Swaps in a 94-residue minibinder against FliW

The target is the flagellar assembly factor FliW from Syntrophobacteraceae, a bacterial protein best known for binding flagellin. Every structure here is a prediction, and each verdict on binding is computed from those predicted structures, not measured.

Target, FliW: MQIQTSRFGLLNLEETTFICFPWGIPGFENLKRYVLLQHRDGPFQWLQAVDDPDVAFVVCPPEVVGVLYRIGSDQGKPIRVEKAEDLAVFVLVSFDRAGKNIRAHLRSPLLVNAATREGYQWILDAEDLPKVTVPAPQKEPGKTSTP

Starting design: QSILDMDYSQVVKVEIDFYDKDGNFLGSVEKPRKPNQSITKLLGEAYADVELDEPPSSQTQRFYFKDGSVLEHNPTGEKIIIRYYDKDGNPILQ

Computed backbone of the complex, before any changes:
Amino acid sequence: MQIQTSRFGLLNLEETTFICFPWGIPGFENLKRYVLLQHRDGPFQWLQAVDDPDVAFVVCPPEVVGVLYRIGSDQGKPIRVEKAEDLAVFVLVSFDRAGKNIRAHLRSPLLVNAATREGYQWILDAEDLPKVTVPAPQKEPGKTSTP
Amino acid sequence: QSILDMDYSQVVKVEIDFYDKDGNFLGSVEKPRKPNQSITKLLGEAYADVELDEPPSSQTQRFYFKDGSVLEHNPTGEKIIIRYYDKDGNPILQ
Repeated sequence: MQIQTSRFGLLNLEETTFICFPWGIPGFENLKRYVLLQHRDGPFQWLQAVDDPDVAFVVCPPEVVGVLYRIGSDQGKPIRVEKAEDLAVFVLVSFDRAGKNIRAHLRSPLLVNAATREGYQWILDAEDLPKVTVPAPQKEPGKTSTP
Repeated sequence: QSILDMDYSQVVKVEIDFYDKDGNFLGSVEKPRKPNQSITKLLGEAYADVELDEPPSSQTQRFYFKDGSVLEHNPTGEKIIIRYYDKDGNPILQ
């Protein structure tokens, strides 16, 4: 399928790569179909609206901005998540005019079900706000052995 | 000019330093990049390899390019400071 984009021109993409946002993204509720576009093998991707060439968001996985979300099963229900490994999280980012600093919109991540290819923007309220933490695997405290 | 336009295909390794809430060093990980590996996958493997005695509060991510230049991400909550250095450690304007 051909899609028009203002940044990348005309693209030929498989519809199987599209992500449906049944409720859209807040502020863009009429736009339901998106595709993730990789650029220059970088950690940032464009979430391009299929139906509007001028609408695209820059997103990244939480680890790129040094955070971890803890997502309960209730948050996966709107997009029919059945297995934890099917849930993907993306952070929306914006750049200052000089491109020198990034703002990460940590209170409004996108949740995407890789199996159903459905997504929505989760707006965290004050009670659901996780502490912004640095993602890292944990080992038991007190272990000091060197491999 | 933009960080989005940087050519990450030239990244050969990542290094991540971790700190507690007081800024004390907790540990680090260094992960060389595999052929054709995405940056996201490289970071994921680096995080999987790190072993810390307590949860970190902050980190510094450094991407090393083939030419010796270094791109540094310094997350500070919702603001991520980006710095770029040449092979000699001098700042590069983006």

The starting binder is modelled against a largely greasy face of FliW. Its N-terminal loop puts I3 and L4 among the target's F44, W46, V58, F95 and I102. Helix 1 lies alongside: I39 meets G42 and P43, T40 meets P61, L43 meets V64, and Y47 reaches E63. Strand 5 runs next to the target's I102, with I80 pairing backbone to backbone and I82 adding side-chain contact. Polar contacts sit around this core, including a salt bridge from the binder's R33 to the target's D41. Each trial below is compared with the current lead, which at first is this design.

Trial 1. The swaps are Y47H on helix 1 and Q59F on strand 3. Y47 rests against the target's E63 and its side chain hydrogen-bonds to that residue's backbone, while Q59 only grazes G66. If both swaps are made, the binder is predicted to bind the target worse. The model no longer places either new side chain reliably, so there are no contacts to read. Histidine is smaller than tyrosine and may not replace its contact with E63, but the two swaps cannot be separated. The lead stays as it is.

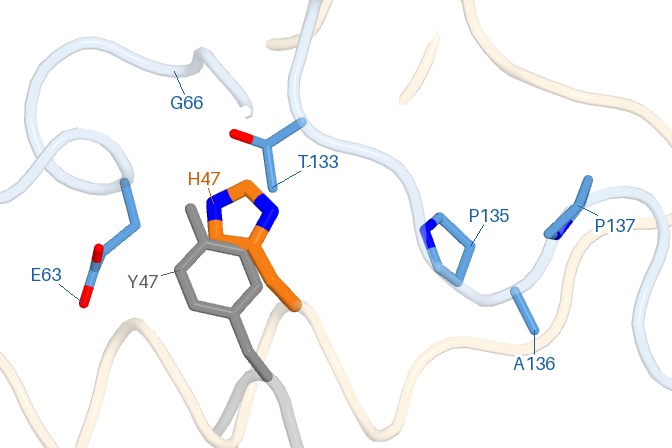
Close-up of Y47H, with the old side chain in gray, the new one in orange and the target's E63, G66, T133, P135, A136 and P137 in blue. Dashes in these pictures mark polar contacts in a single prediction; a bond that most other predictions lack is treated as absent in the text.

Trial 2. The swap is S2H, in the N-terminal loop, where S2 has no lasting contact with the target. Once S2H is introduced, the predicted interaction between binder and target strengthens. H2 now lies against the target's F95 and G99, and L43 on helix 1 also reaches E63. The likely reason is that an aromatic ring offers F95 a surface that a small serine cannot. S2H is carried forward.

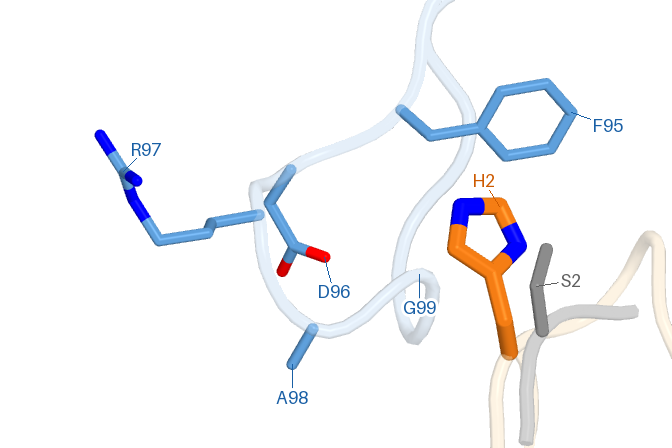
Close-up of S2H beside the target's F95, D96, R97, A98 and G99.

Trial 3. The swap is I39N on helix 1, where I39 sits against the target's P43. The I39N variant looks, by prediction, like a worse binder than the current lead. N39 uses its side chain to hydrogen-bond to the backbone of D41 but loses P43. Elsewhere Y8 gains a backbone pairing with R40 and H73 meets F44, while Q59 loses G66. A polar side chain probably suits this proline less well than a greasy one, and the new hydrogen bond does not make up for it. The swap is dropped.

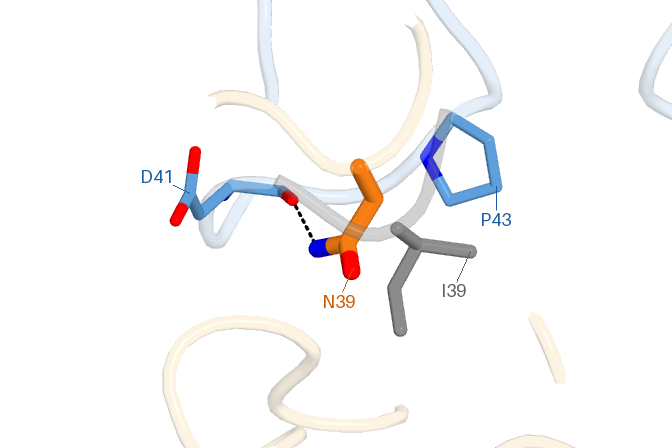
Close-up of I39N beside the target's D41 and P43.

Trial 4. The swap is S57Q on strand 3, where S57 comes only marginally near the target's V132. If S57Q is made, the binder is expected to bind the target worse. Q57 itself touches nothing. Q61 gains a side-chain hydrogen bond to the backbone of V64, but L4 loses its backbone hydrogen bond to H39, L43 loses E63 and Q59 loses G66. These losses are all at a distance from the swap, and the contacts do not show how it causes them. S57 stays.

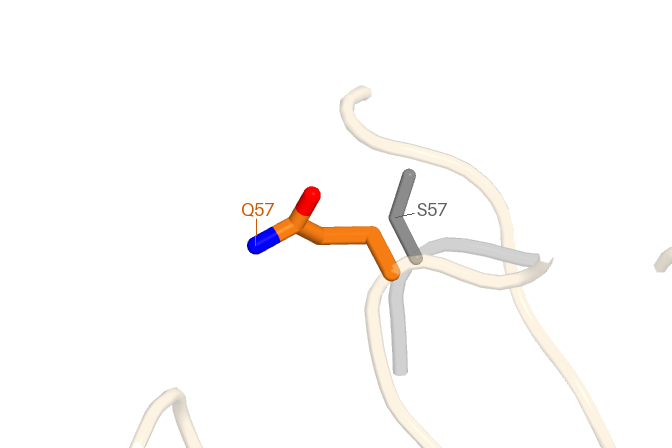
Close-up of S57Q, with the old binder laid onto the new pose and no target residue close enough to be drawn.

Trial 5. The swap is L4A in the N-terminal loop. L4 lies against the target's F44, W46, V58 and F95, and its backbone hydrogen-bonds to H39. Once L4A is introduced, the predicted interaction weakens greatly. A4 still meets F44, W46 and F95, but V58 and the bond to H39 are gone. D5 now touches H39, and I80 loses A104. Alanine is probably too small to fill the space leucine occupies among these greasy residues. L4 stays.

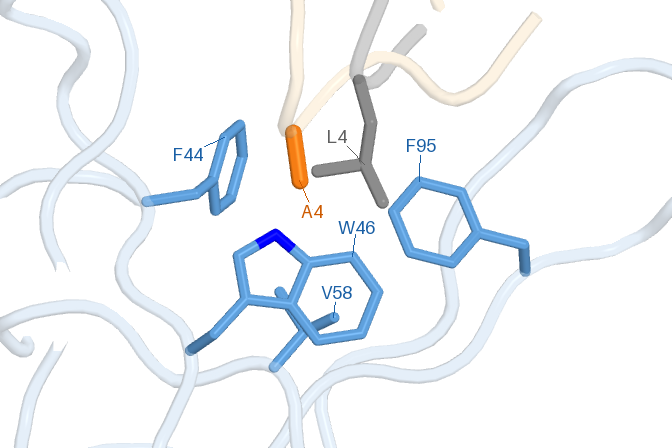
Close-up of L4A beside the target's F44, W46, V58 and F95.

Trial 6. The swaps are Q61E on strand 3 and E78A in a loop. Q61's side chain hydrogen-bonds to the backbone of E63. E78 forms a salt bridge with R103, pairs backbone to backbone with A104, and both touches L106 and hydrogen-bonds to its backbone. The double variant looks, by prediction, like a worse binder than the current lead. The pose moves, E61 merely skims E63, V64, V65 and G66, and A78 is left near L106 alone. I3 picks up K100, while Y47 loses E63. Alanine has no charge to pair with R103, which may be part of the cost, though Q61E could matter as much. Neither swap is kept.

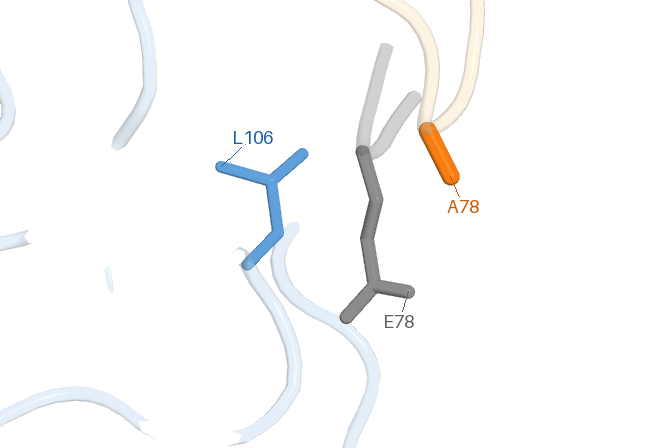
Close-up of E78A beside the target's L106, with the old binder laid onto the new pose.

Trial 7. The swaps are Q1E at the N-terminus and I82E on strand 5. Q1 lies loosely near the target's A98 and G99, and I82 sits against K100 and I102. If both are made, the binder is predicted to bind the target far worse. E1 is now only loosely near F95, E82 keeps I102 but loses K100, and Q59 loses G66. A charged side chain is a poor match for I102, and no salt bridge to K100 appears in return. That is a plausible reason, although the trial does not isolate I82E. The lead is unchanged.

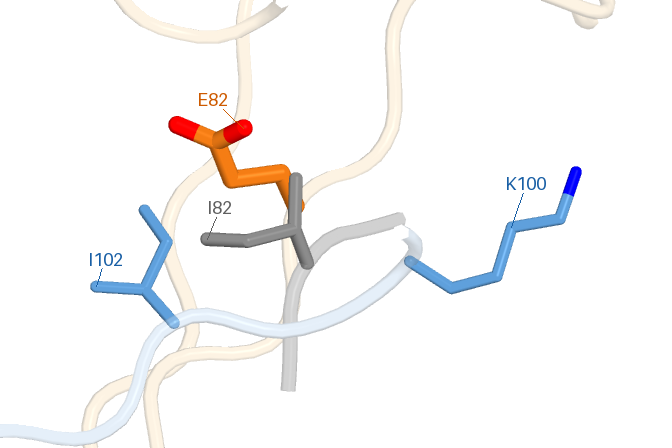
Close-up of I82E beside the target's K100 and I102.

Trial 8. The swap is L4Q, replacing the same leucine that meets F44, W46, V58 and F95 and bonds through its backbone to H39. Once L4Q is introduced, the interaction is predicted to weaken. Q4 keeps only F95, H2 loses F95, and L43 loses E63. Glutamine is long enough to reach but polar, which probably suits this greasy pocket badly. L4 stays again.

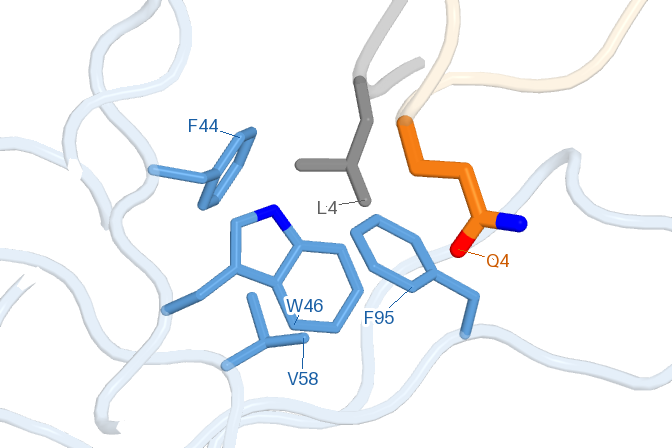
Close-up of L4Q beside the target's F44, W46, V58 and F95.

Trial 9. The swaps are L4A, now paired with Q59H on strand 3. L4 has the contacts already described, and Q59 touches G66 and hydrogen-bonds to its backbone through the side chain. The double variant looks, by prediction, like a worse binder than the current lead. A4 keeps only W46 and F95, and H59 still touches G66 but without the hydrogen bond. Y8 gains a backbone pairing with R40. Alanine's small size again offers a likely reason; what Q59H contributes cannot be told from this pair. Both swaps are dropped.

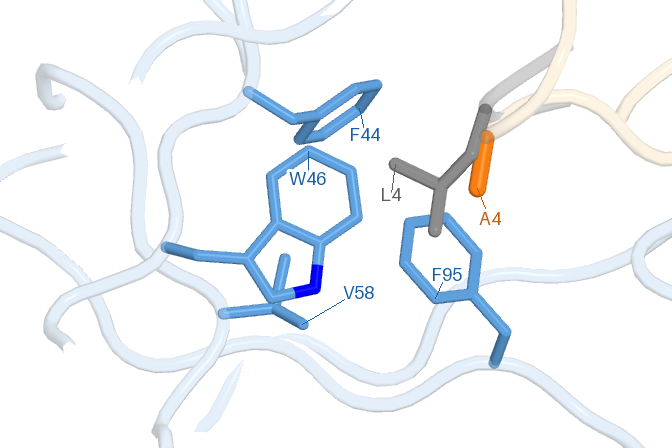
Close-up of L4A, from the trial that also carries Q59H, beside the target's F44, W46, V58 and F95.

Trial 10. The swaps are Q61D on strand 3 and Q94R at the C-terminus. Q61's side chain hydrogen-bonds to the backbone of E63, while Q94 rests against K100 and bonds to it through its own backbone. If both are made, the binder is expected to bind the target worse. D61 comes near E63 and V64 without a hydrogen bond, and R94 only skims K100. Q59 loses G66 altogether, and I80 loses A104. Both swaps put a charge where the lead has a neutral side chain, which may be the trouble, but the blame cannot be divided. Neither is kept.

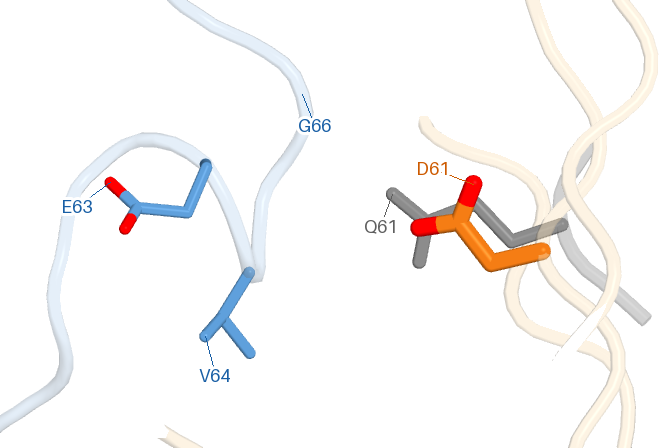
Close-up of Q61D beside the target's E63, V64 and G66.

Trial 11. The swaps are Y64F on strand 3 and I80V on strand 5. Y64 has no lasting contact with the target. I80 meets V65, I102 and A104 and pairs backbone to backbone with I102. Once both are introduced, the predicted interaction strengthens greatly. F64 still touches nothing on the target. V80 keeps V65, I102 and the backbone pairing but gives up A104, which E78 now meets, and I82 gains a backbone pairing with K100. Valine is slightly smaller yet still greasy, so it may let the strand settle better, but Y64F could share the credit. Both swaps are carried forward.

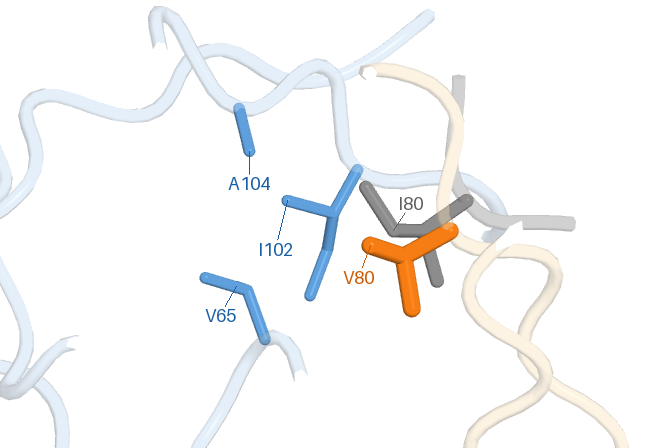
Close-up of I80V beside the target's V65, I102 and A104.

Trial 12. The swaps are P32K on strand 2 and Q61K on strand 3. P32 has no lasting contact with the target, and Q61's side chain hydrogen-bonds to the backbone of E63. The double variant looks, by prediction, like a far worse binder than the current lead. K32 touches nothing, while K61 hydrogen-bonds to the backbones of both E63 and V64. The contacts therefore do not explain the drop, and nothing here says which lysine matters more. The lead stands.

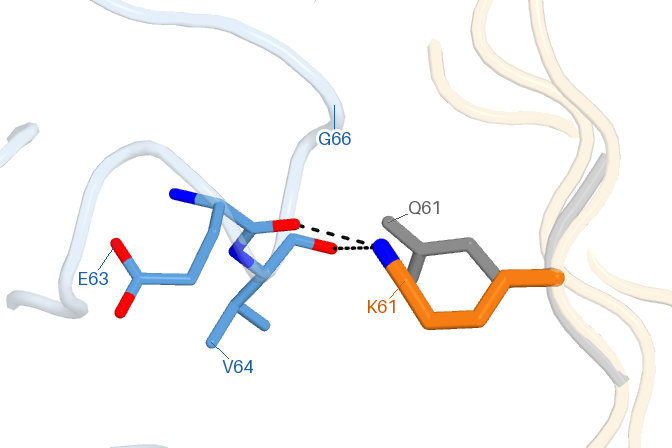
Close-up of Q61K beside the target's E63, V64 and G66.

Trial 13. The swaps are I39K on helix 1 and L52Q in the loop that follows. I39 sits against P43, and L52 pairs backbone to backbone with K139. If both are made, the binder is predicted to bind the target far worse. K39 still touches P43, and G42 as well, but Q52 loses the pairing with K139 and lies against L68 instead. L4 gains W46, F18 gains P135 and P137, and E78 loses A104. Both swaps trade a greasy side chain for a polar one, a possible reason that cannot be assigned to either alone. Neither is kept.

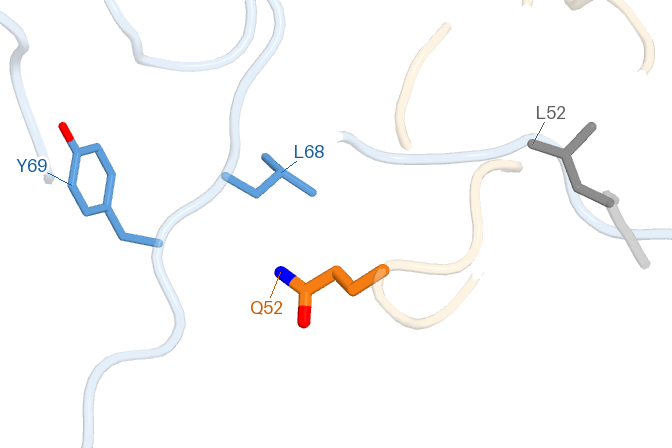
Close-up of L52Q beside the target's L68 and Y69, with the old binder laid onto the new pose.

Trial 14. The swap is K79Y on strand 5, where K79 lies against the target's N101. Once K79Y is introduced, the interaction is predicted to weaken greatly. The pose moves, and Y79 lands against R103 and H105. L4 gains W46, D5 gains a backbone hydrogen bond to R40, and Q59 gains V132. In exchange, I3 loses F95 and its backbone pairing with G99, and T40 loses P61. The bulky ring probably does not fit where the lysine sat, so its new contacts come at the expense of others. K79 stays.

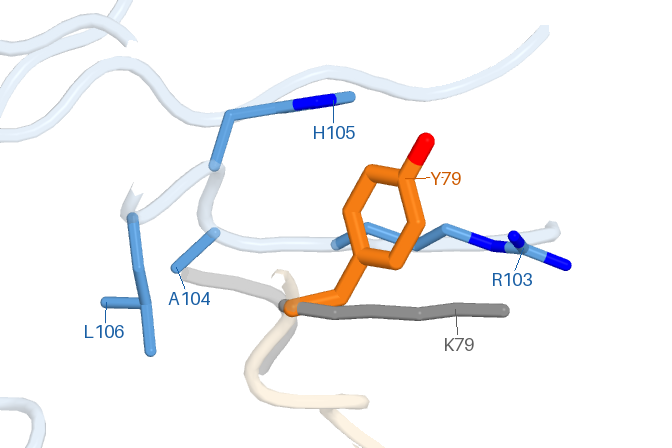
Close-up of K79Y beside the target's R103, A104, H105 and L106, with the old binder laid onto the new pose.

Trial 15. The swaps are K41Q on helix 1 and P75I on strand 4. K41 has no lasting contact with the target, and P75 sits against V65. The double variant looks, by prediction, like a better binder than the current lead. Q41 still touches nothing, and I75 keeps V65. H2 gains A98, L4 gains W46 and Y8 gains a backbone pairing with D41, while L4 loses its backbone bond to H39, Y47 loses E63 and P56 loses A136. Isoleucine offers V65 a larger greasy surface, which may help, but K41Q is not ruled out as a contributor. Both swaps are carried forward.

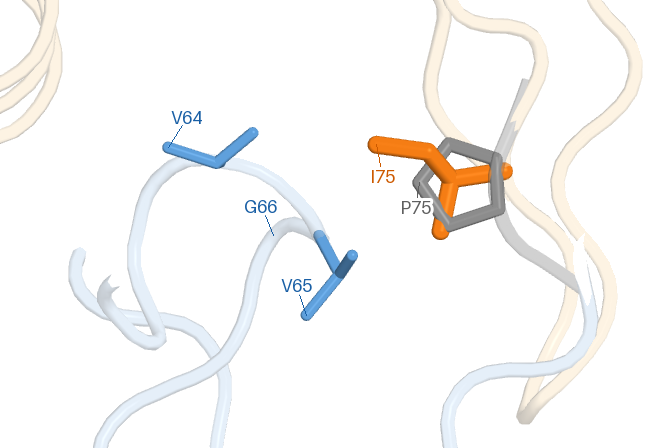
Close-up of P75I beside the target's V64, V65 and G66.

The overall best is this last lead, which adds S2H, Y64F, I80V, K41Q and P75I to the starting design. It is predicted to bind far better than the start, and its modelled interface is confident.

Final design: QHILDMDYSQVVKVEIDFYDKDGNFLGSVEKPRKPNQSITQLLGEAYADVELDEPPSSQTQRFFFKDGSVLEHNITGEKVIIRYYDKDGNPILQ

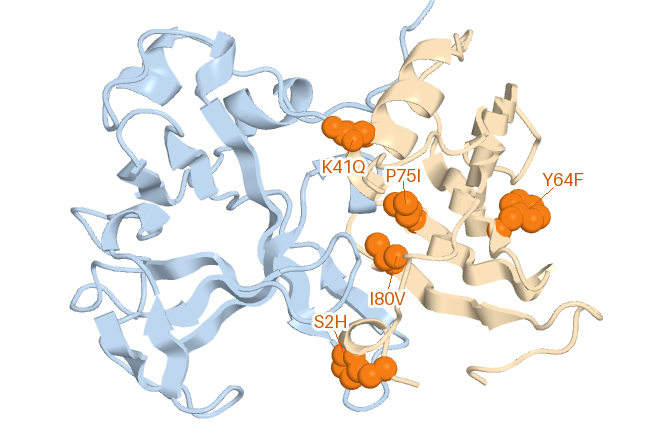
The whole final complex, with the target in pale blue, the binder in pale orange and the side chains that differ from the start as orange spheres.

What this target wants, as far as the predictions go, is a greasy core with well-placed polar contacts around it. The clearest position is L4, which sits among the target's F44, W46, V58 and F95. The predictions favor a large greasy side chain there, since alanine and glutamine each lose on their own. Next to it, position 2 favors an aromatic ring against F95 over a small serine. Position 39, facing P43, favors isoleucine: asparagine loses alone, and lysine loses in company with L52Q.

On the strands, positions 75, 80 and 82 face V65, I102 and K100. Greasy side chains are favored there, with isoleucine at 75 and valine at 80 both part of improving pairs, though neither is proven alone. A glutamate at 82 appears in a much weaker pair. Position 79, beside N101, is better left as lysine than made a bulky tyrosine.

Among the polar positions, Q61 is best kept neutral. Aspartate, glutamate and lysine all appear in losing pairs, even though lysine keeps the hydrogen bond to E63, so that bond alone is not enough. E78 is worth keeping for its salt bridge with R103 and its bonds around A104 and L106, though its removal is tested only alongside Q61E. Q59, which hydrogen-bonds to the backbone of G66, and Y47 also look worth keeping, with the same doubt.

The predictions advise against shrinking or polarizing the greasy core, and against putting bulk on strand 5 where it shifts the pose. They also warn against judging a swap by its own new contacts: N39, K61 and Y79 all gain some, and every variant carrying them is still predicted to bind worse.